Mutating a nanobody against a Myxococcales DUF2849 protein

The starting design was a nanobody (VHH) of 123 residues with no reliably predicted way of sitting on its target, a DUF2849 domain-containing protein from Myxococcales. All structures and interface effects described here were computed, not measured. Residues are numbered sequentially along each chain, without an antibody numbering scheme.

Target sequence: MARSRGTHFVITANRTDDGSAVYMRIDGSWAPRLREAWATASDAVRDAAVARARTQERVVCDPYSFKVVIGPEGPRATNVREQIRGVGPTSPLRRPDPALATRLSA

Starting nanobody sequence: QVQLVESGGGLVQAGGSLRLSCAASGRTSSILLMAWFRQAPGKEREFVAAVTVGGPTLYADSVKGRFTISRDNAKNTVFLQMNSLKPEDTAVYYCAAEAEGVRTDGDNDPDYWGQGTQVTVSS

Folding the sequences together gives this model.
């Protein structure tokens, strides 16, 4: 009956239009807050979800997964890099080319 | 609290097709994702495909383009359409589900599992 403690993962990326950190929801959309993220304990589901995110380059870029712990208010980052990334938006000074974004979103 | 029952397995020749079904019952409103895994003799169980309650589908590379997962939300049923079957696809296929609010320490797998259905692809 005893089993090792499960590890949970969320999928994150940067929004293509403003570079801000986002987190995959269970419906495949992207949330601005980690607490809204879908977390899975399955390594295989995690890897497949990252692969799916790579096909959404008009919306997000640089997708990857990272470990979280599940708290009473949802997923929470345990490493400093993801804690910092999750509380502050990336600067919006560099925006995607509107013509390219339009062509990719079509 | 969730029960999963697979059906649709059987014997088929290489190049053929089969459609697996998995019916969920019990507290199905808590289901967040349903998935198919398979285990061939002497091998570890491997992921095949999944669909979330929100609609996105996920596939292992080995089946992409040949297998399609779909669901019928009204019946809490998921399907796996398997086309262009190969002898390498021979395995026991298991339906699995992850559910909201169910957590087992040390569990890196989905929360609920069916009993499996045998698929045999002859050359």
């Amino acid at each position: 009956m005893a089993r090792s403690r499960g590890t949970h993962f969320v999928i994150t990326a940067n929004r293509t239009d403003d570079g801000s950190a986002v987190y995959m929801r269970i419906d495949g959309s992207w949330a601005p807050r980690l607490r809204e993220a879908w977390a899975t304990a399955s390594d295989a589901v995690r890897d497949a979800a990252v692969a799916r995110a790579r096909t959404q380059e008009r919306v997000v870029c640089d997708p990857y997964s990272f470990k979280v712990v599940i708290g009473p208010e949802g997923p929470r980052a345990t490493n400093v890099r993801e804690q910092i990334r999750g509380v502050g938006p990336t600067s919006p000074l560099r925006r995607p080319d509107p013509a390219l974004a339009t062509r990719l979103s079509a | 609290q969730v029960q999963l029952v697979e059906s649709g397995g059987g014997l088929v020749q290489a190049g053929g097709s089969l459609r697996l079904s998995c019916a969920a019952s019990g507290r199905t409103s808590s289901i967040l994702l349903m998935a198919w895994f398979r285990q061939a003799p002497g091998k570890e169980r491997e992921f095949v495909a999944a669909v979330t309650v929100g609609g996105p589908t996920l596939y292992a590379d080995s089946v992409k383009g040949r297998f399609t997962i779909s669901r019928d939300n009204a019946k809490n049923t998921v399907f796996l359409q398997m086309n262009s079957l190969k002898p390498e696809d021979t395995a026991v296929y298991y339906c699995a589900a992850e559910a909201e609010g169910v957590r087992t320490d040390g569990d890196n797998d989905p929360d609920y599992w069916g009993q499996g259905t045998q698929v045999t692809v002859s050359s």

Each trial made a mutation in the baseline, meaning the best design up to that point, and was compared with it. Mutations always refer to the nanobody.

The first trial was p.Glu98Gln in CDR3, and in this variant the predicted interaction with the target was weakened. Glutamine keeps roughly the shape of glutamate but drops its negative charge. Neither design settled into a dependable pose, so no contact could account for the result, and Glu98 stayed.

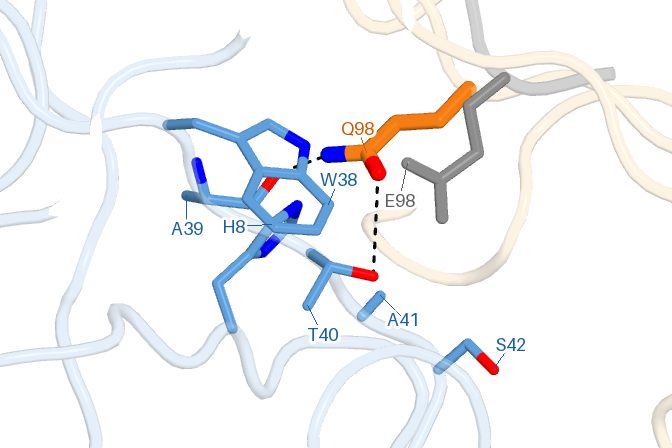
The p.Glu98Gln site with target His8 and Trp38 to Ser42, showing the old side chain in gray, the new one in orange and target residues in blue. Dashes in these pictures mark polar contacts in a single prediction; only those that persist from model to model count as bonds in the text.

For p.Leu58Ile in CDR2, the takeaway was that predicted binding deteriorated. Isoleucine is as hydrophobic as leucine but branches closer to the backbone. The nanobody's placement remained uncertain, leaving no way to tie that shape change to the interface. Leu58 was retained.

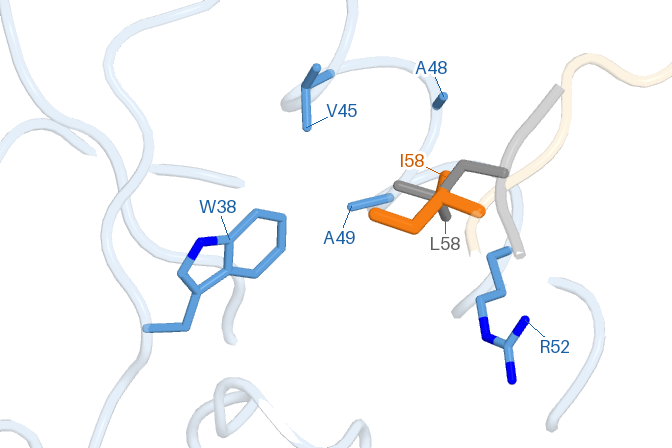
The p.Leu58Ile site with target Trp38, Val45, Ala48, Ala49 and Arg52.

The p.Leu32Phe variant, altered in CDR1, looked like a worse binder than the baseline in the prediction. It put a larger, rigid aromatic ring in place of an aliphatic side chain, again without producing a trustworthy pose. The mutation was dropped.

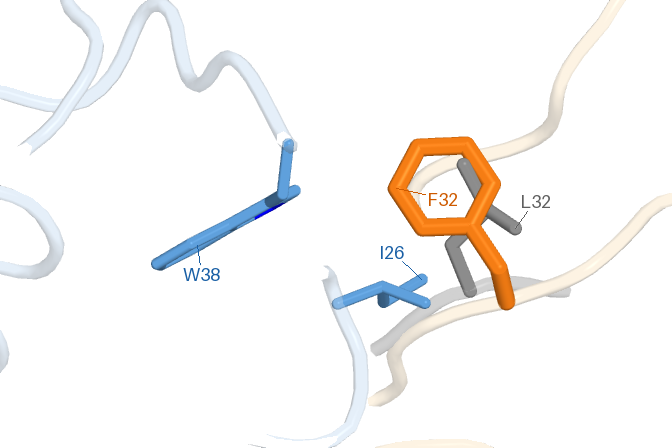
The p.Leu32Phe site with target Ile26 and Trp38.

With p.Thr52Gly in CDR2, the nanobody was expected to grip the target more loosely than the baseline did. Glycine removes threonine's hydroxyl and methyl groups and frees the backbone. With the pose unresolved, none of these changes could be singled out, and Thr52 stayed.

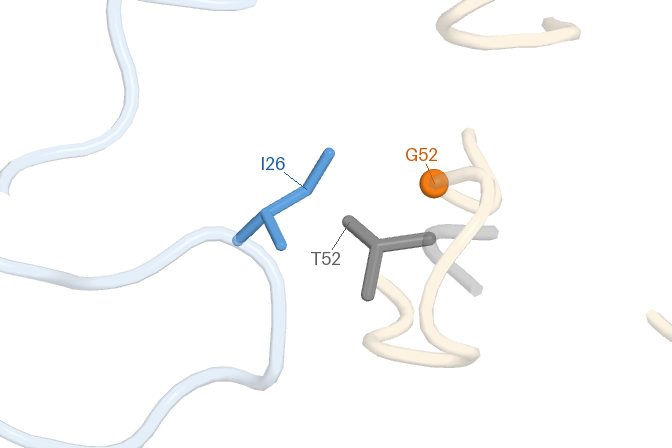
The p.Thr52Gly site with target Ile26.

The computed binding call for p.Thr52Phe, at the same position, was a loss. Both removing and enlarging the side chain had now fared worse, suggesting that threonine's modest size or its hydroxyl was useful, although there was still no reliable pose to check this against. The starting design remained the baseline.

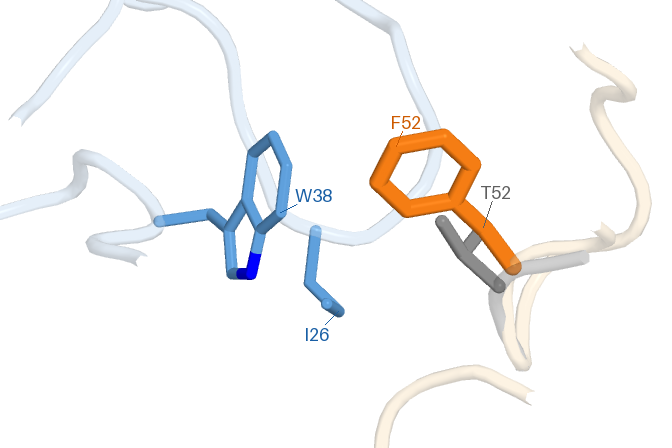
The p.Thr52Phe site with target Ile26 and Trp38.

In the p.Asp105Asn variant, altered in CDR3, the predicted interaction with the target was strengthened. The nanobody now took up a credible pose, yet Asn105 made no consistent contact with the target. The benefit was presumably indirect: removing a negative charge from this acidic loop may have changed the shape it preferred. This variant became the baseline.

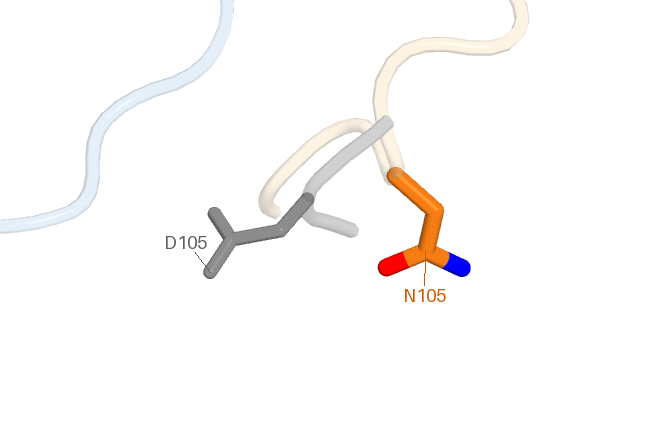
The p.Asp105Asn site, with the old binder laid onto the new pose and no target residue close enough to draw.

For p.Asp109Glu, also in CDR3, the takeaway was that predicted binding improved by a large margin. Asp109 had made no lasting contact, whereas glutamate, with the same charge and an extra methylene, just reached target Ala41 and Ser42 in the loop preceding a helix. Nanobody Thr104 also gained a hydrogen bond to the backbone of target Gly6. These additions seem modest for so large an effect, so the longer side chain may have helped seat CDR3 as a whole. The baseline became p.Asp105Asn + p.Asp109Glu.

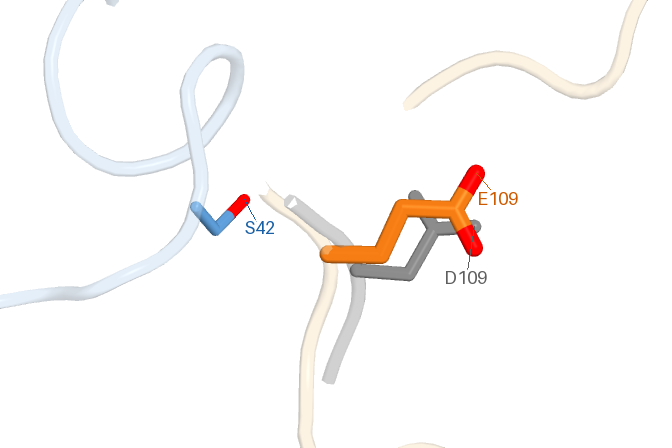
The p.Asp109Glu site with target Ser42.

The p.Thr104Tyr variant looked, as modelled, like a worse binder than the baseline. Threonine's hydrogen bond to the backbone of target Gly6 disappeared, and the tyrosine only brushed Arg3, Ser4 and Thr7 in the target's N-terminal loop. The large ring apparently found no surface to settle against in this polar stretch. Thr104 was retained.

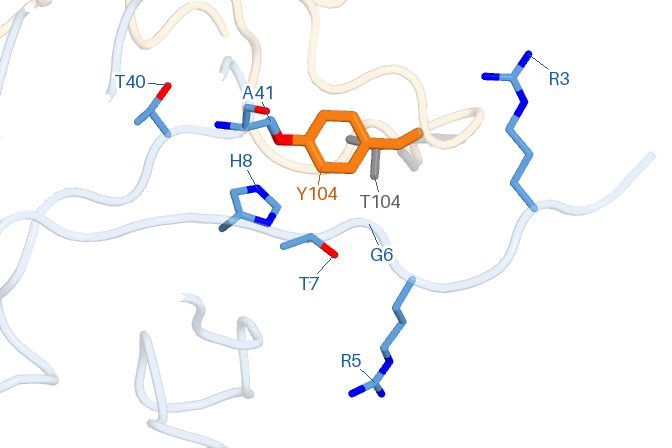
The p.Thr104Tyr site with target Arg3, Arg5 to His8, Thr40 and Ala41.

With p.Gly54Ile in CDR2, the nanobody was expected to hold the target more loosely than the baseline did. Glycine had only grazed target Ile26 and Asp27, and isoleucine packed against both. However, nanobody Pro56 lost its packing on target Ile26, and nanobody Thr104 lost its hydrogen bond to target Gly6. The added bulk probably shifted the fit, costing more than the new contact supplied. Gly54 stayed.

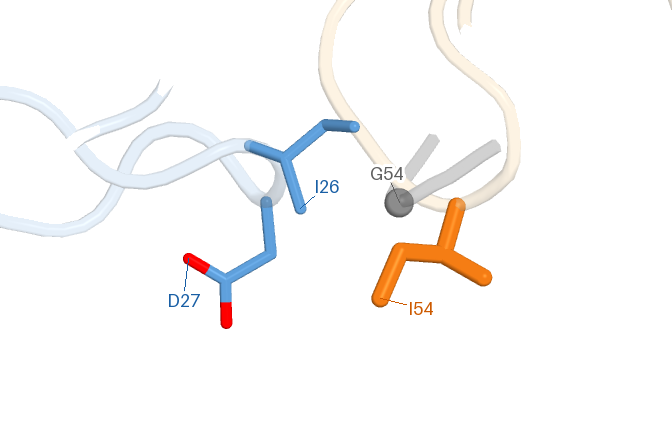
The p.Gly54Ile site with target Ile26 and Asp27.

The computed binding call for p.Thr104Asn was no change. Asparagine also gave up the hydrogen bond to target Gly6, making only light contact with target Arg5, Gly6, Thr7 and Ala41. That bond therefore seemed dispensable, and tyrosine's poorer result more likely reflected its bulk. The baseline kept Thr104.

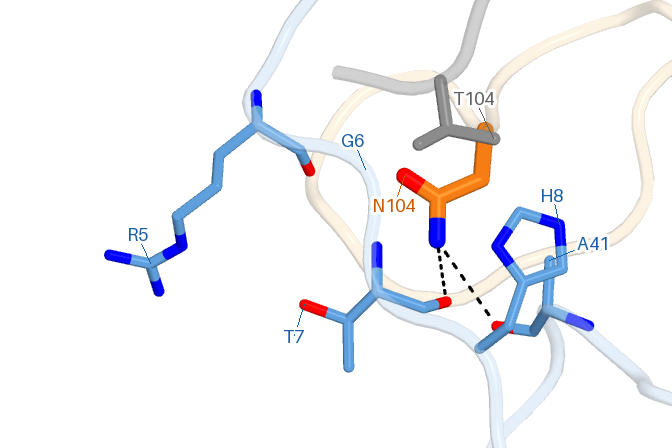
The p.Thr104Asn site with target Arg5 to His8 and Ala41.

In the p.Pro110Glu variant, altered in CDR3, the predicted interaction with the target was greatly weakened. Proline had packed against target Ser42, but glutamate kept no stable contact and the nanobody adopted a different pose. The mutation both added a charge and removed the ring that restrains the backbone, and either could have unsettled the loop. It was discarded.

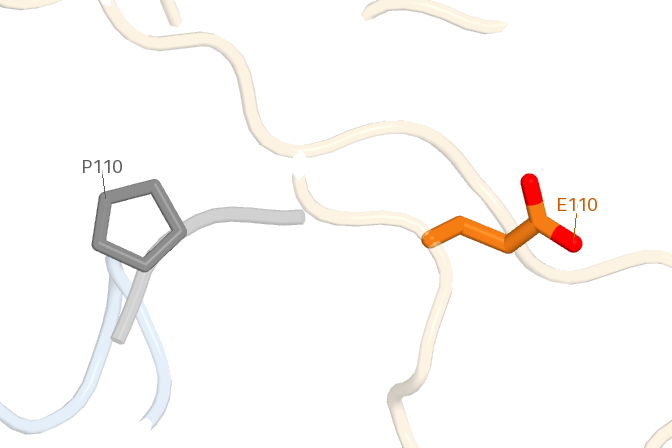
The p.Pro110Glu site, with the old binder laid onto the new pose and no target residue near enough to show.

For p.Pro110Asn, the takeaway was that predicted binding deteriorated sharply. Again the packing on target Ser42 vanished and the pose changed. Because asparagine is neutral, charge alone could not explain both results. The likelier cause was the loss of proline's rigidity and compact nonpolar surface, and Pro110 stayed.

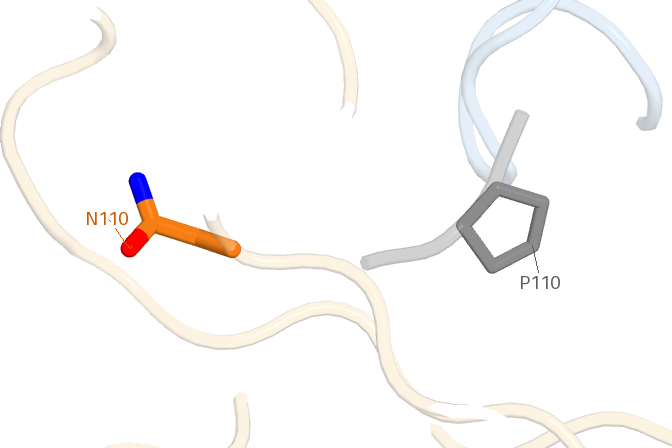
The p.Pro110Asn site, with the old binder laid onto the new pose and no target residue within drawing range.

The p.Pro56Leu variant, altered in CDR2, looked like a better binder than the baseline in the prediction. Proline had rested against target Ile26 and Asp27. Leucine gave up Ile26, kept Asp27 and extended to target Gly28, Trp38 and Arg52, while nanobody Leu33 lost its own packing on Trp38. A longer hydrophobic side chain plausibly suits this spot because it can lie against the tryptophan ring and the aliphatic part of the arginine. The baseline became p.Pro56Leu + p.Asp105Asn + p.Asp109Glu.

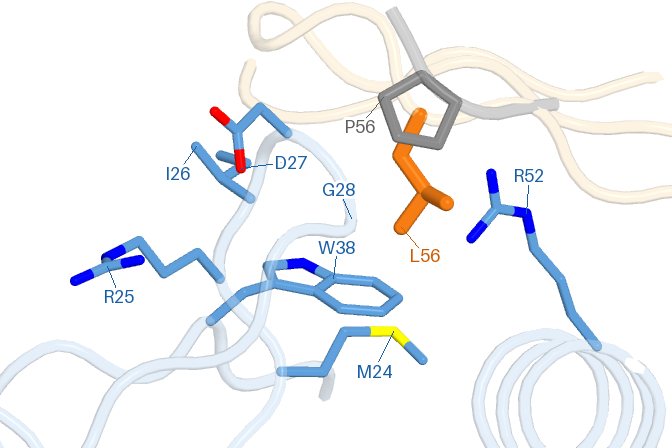
The p.Pro56Leu site with target Met24 to Gly28, Trp38 and Arg52.

With p.Asn108Gly in CDR3, the nanobody was expected to grip the target about as tightly as the baseline did. Asparagine had hydrogen-bonded to the backbone of target Thr7, and had both packed against and hydrogen-bonded to Asp43 at the start of the target helix. Glycine kept only a separate backbone-to-backbone hydrogen bond with Asp43. That main-chain link may have been the part that mattered, despite the side chain's many contacts. Asn108 remained in the baseline.

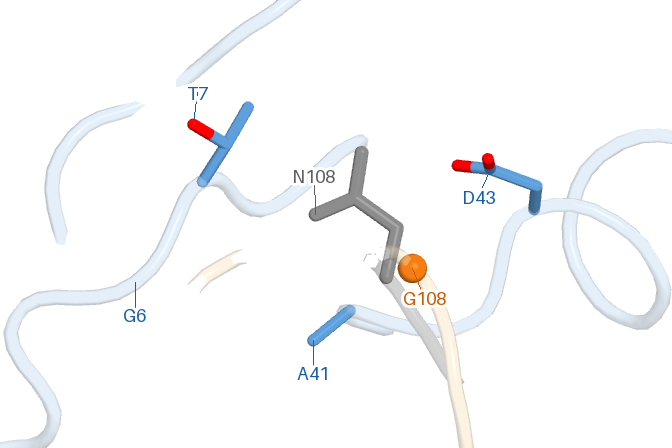
The p.Asn108Gly site with target Gly6, Thr7, Ala41 and Asp43.

The computed binding call for p.Gly106Tyr in CDR3 was no change. Glycine had no persistent contact, while tyrosine packed against target Arg3. Aromatic rings often pair well with arginine, but this one lies near the end of the target chain, where mobility may limit the value of a contact. The mutation was not carried forward.

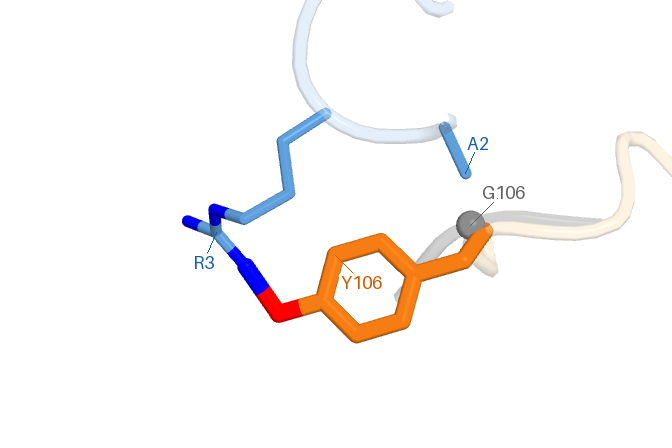
The p.Gly106Tyr site with target Ala2 and Arg3.

In the p.Arg103Ser variant, altered in CDR3, the predicted interaction with the target was preserved. Arginine had only skimmed target Arg3, Ser4, Arg5 and His8. Serine lost those contacts, while nanobody Glu98 gained packing on target Ala41. The long, positive side chain seemed to contribute little beside this basic stretch of the target. The baseline was unchanged.

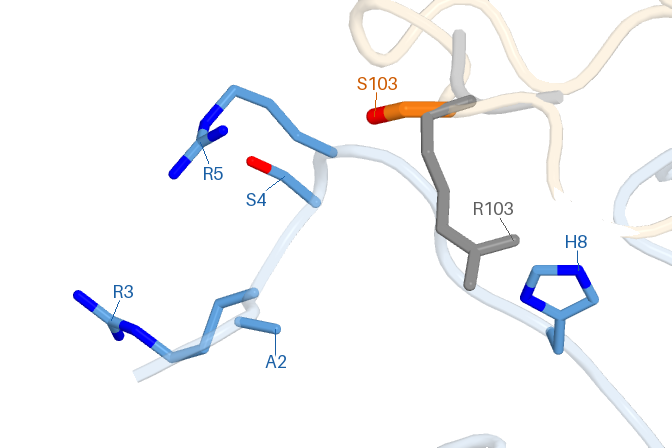
The p.Arg103Ser site with target Ala2 to Arg5 and His8.

The best design overall was p.Pro56Leu + p.Asp105Asn + p.Asp109Glu. It had a confidently modelled interface and was predicted to bind far better than the starting design.

Final nanobody sequence: QVQLVESGGGLVQAGGSLRLSCAASGRTSSILLMAWFRQAPGKEREFVAAVTVGGLTLYADSVKGRFTISRDNAKNTVFLQMNSLKPEDTAVYYCAAEAEGVRTNGDNEPDYWGQGTQVTVSS

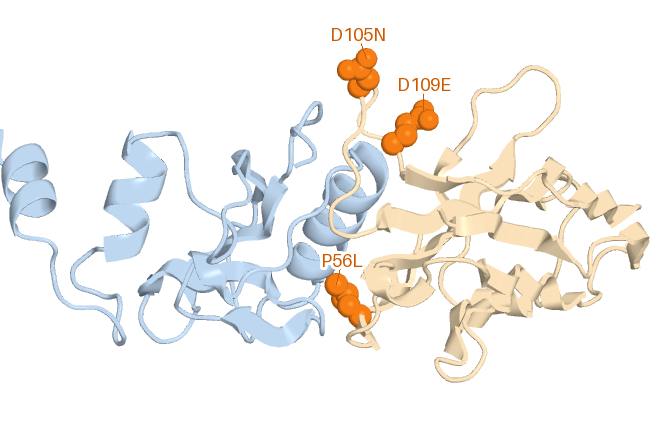
The whole final complex, with the target in pale blue, the binder in pale orange and side chains that differ from the start as orange spheres.

The predictions favored a binder that covers the target's Ile26, Trp38 and neighboring helix with mostly hydrophobic side chains. In the final model, nanobody Leu32 and Val53 packed on target Ile26, while nanobody Thr52 hydrogen-bonded to the Ile26 backbone and packed on Ile26 and Trp38. Along the target helix, nanobody Leu33 met Val45, framework Phe37 met Ala44, and framework Phe47 met Ala44 and Ala48. Nanobody Leu58 lay against target Ala48, Ala49 and Arg52, and that arginine also hydrogen-bonded to the backbone of nanobody Thr57. Here the predictions favored leucine at nanobody position 56 and glycine over isoleucine at 54. They also favored keeping Leu32, Thr52 and Leu58, though those positions were tested only before a reliable pose existed.

In CDR3, the predictions favored polar contacts from a well-shaped loop. Nanobody Glu98 hydrogen-bonded to target Thr40 and the backbone of Ala41, position 108 paired its backbone with target Asp43, and Pro110 rested on target Ser42. Neutral asparagine was preferred to aspartate at nanobody position 105, glutamate to aspartate at 109, and a small polar residue to tyrosine at 104. The changes tried at 103, 106 and 108 made little difference. What the predictions most disfavored was replacing Pro110, followed by such changes as adding bulk at 54 or 104, and extra packing on the target's N-terminal tail brought no expected gain in binding.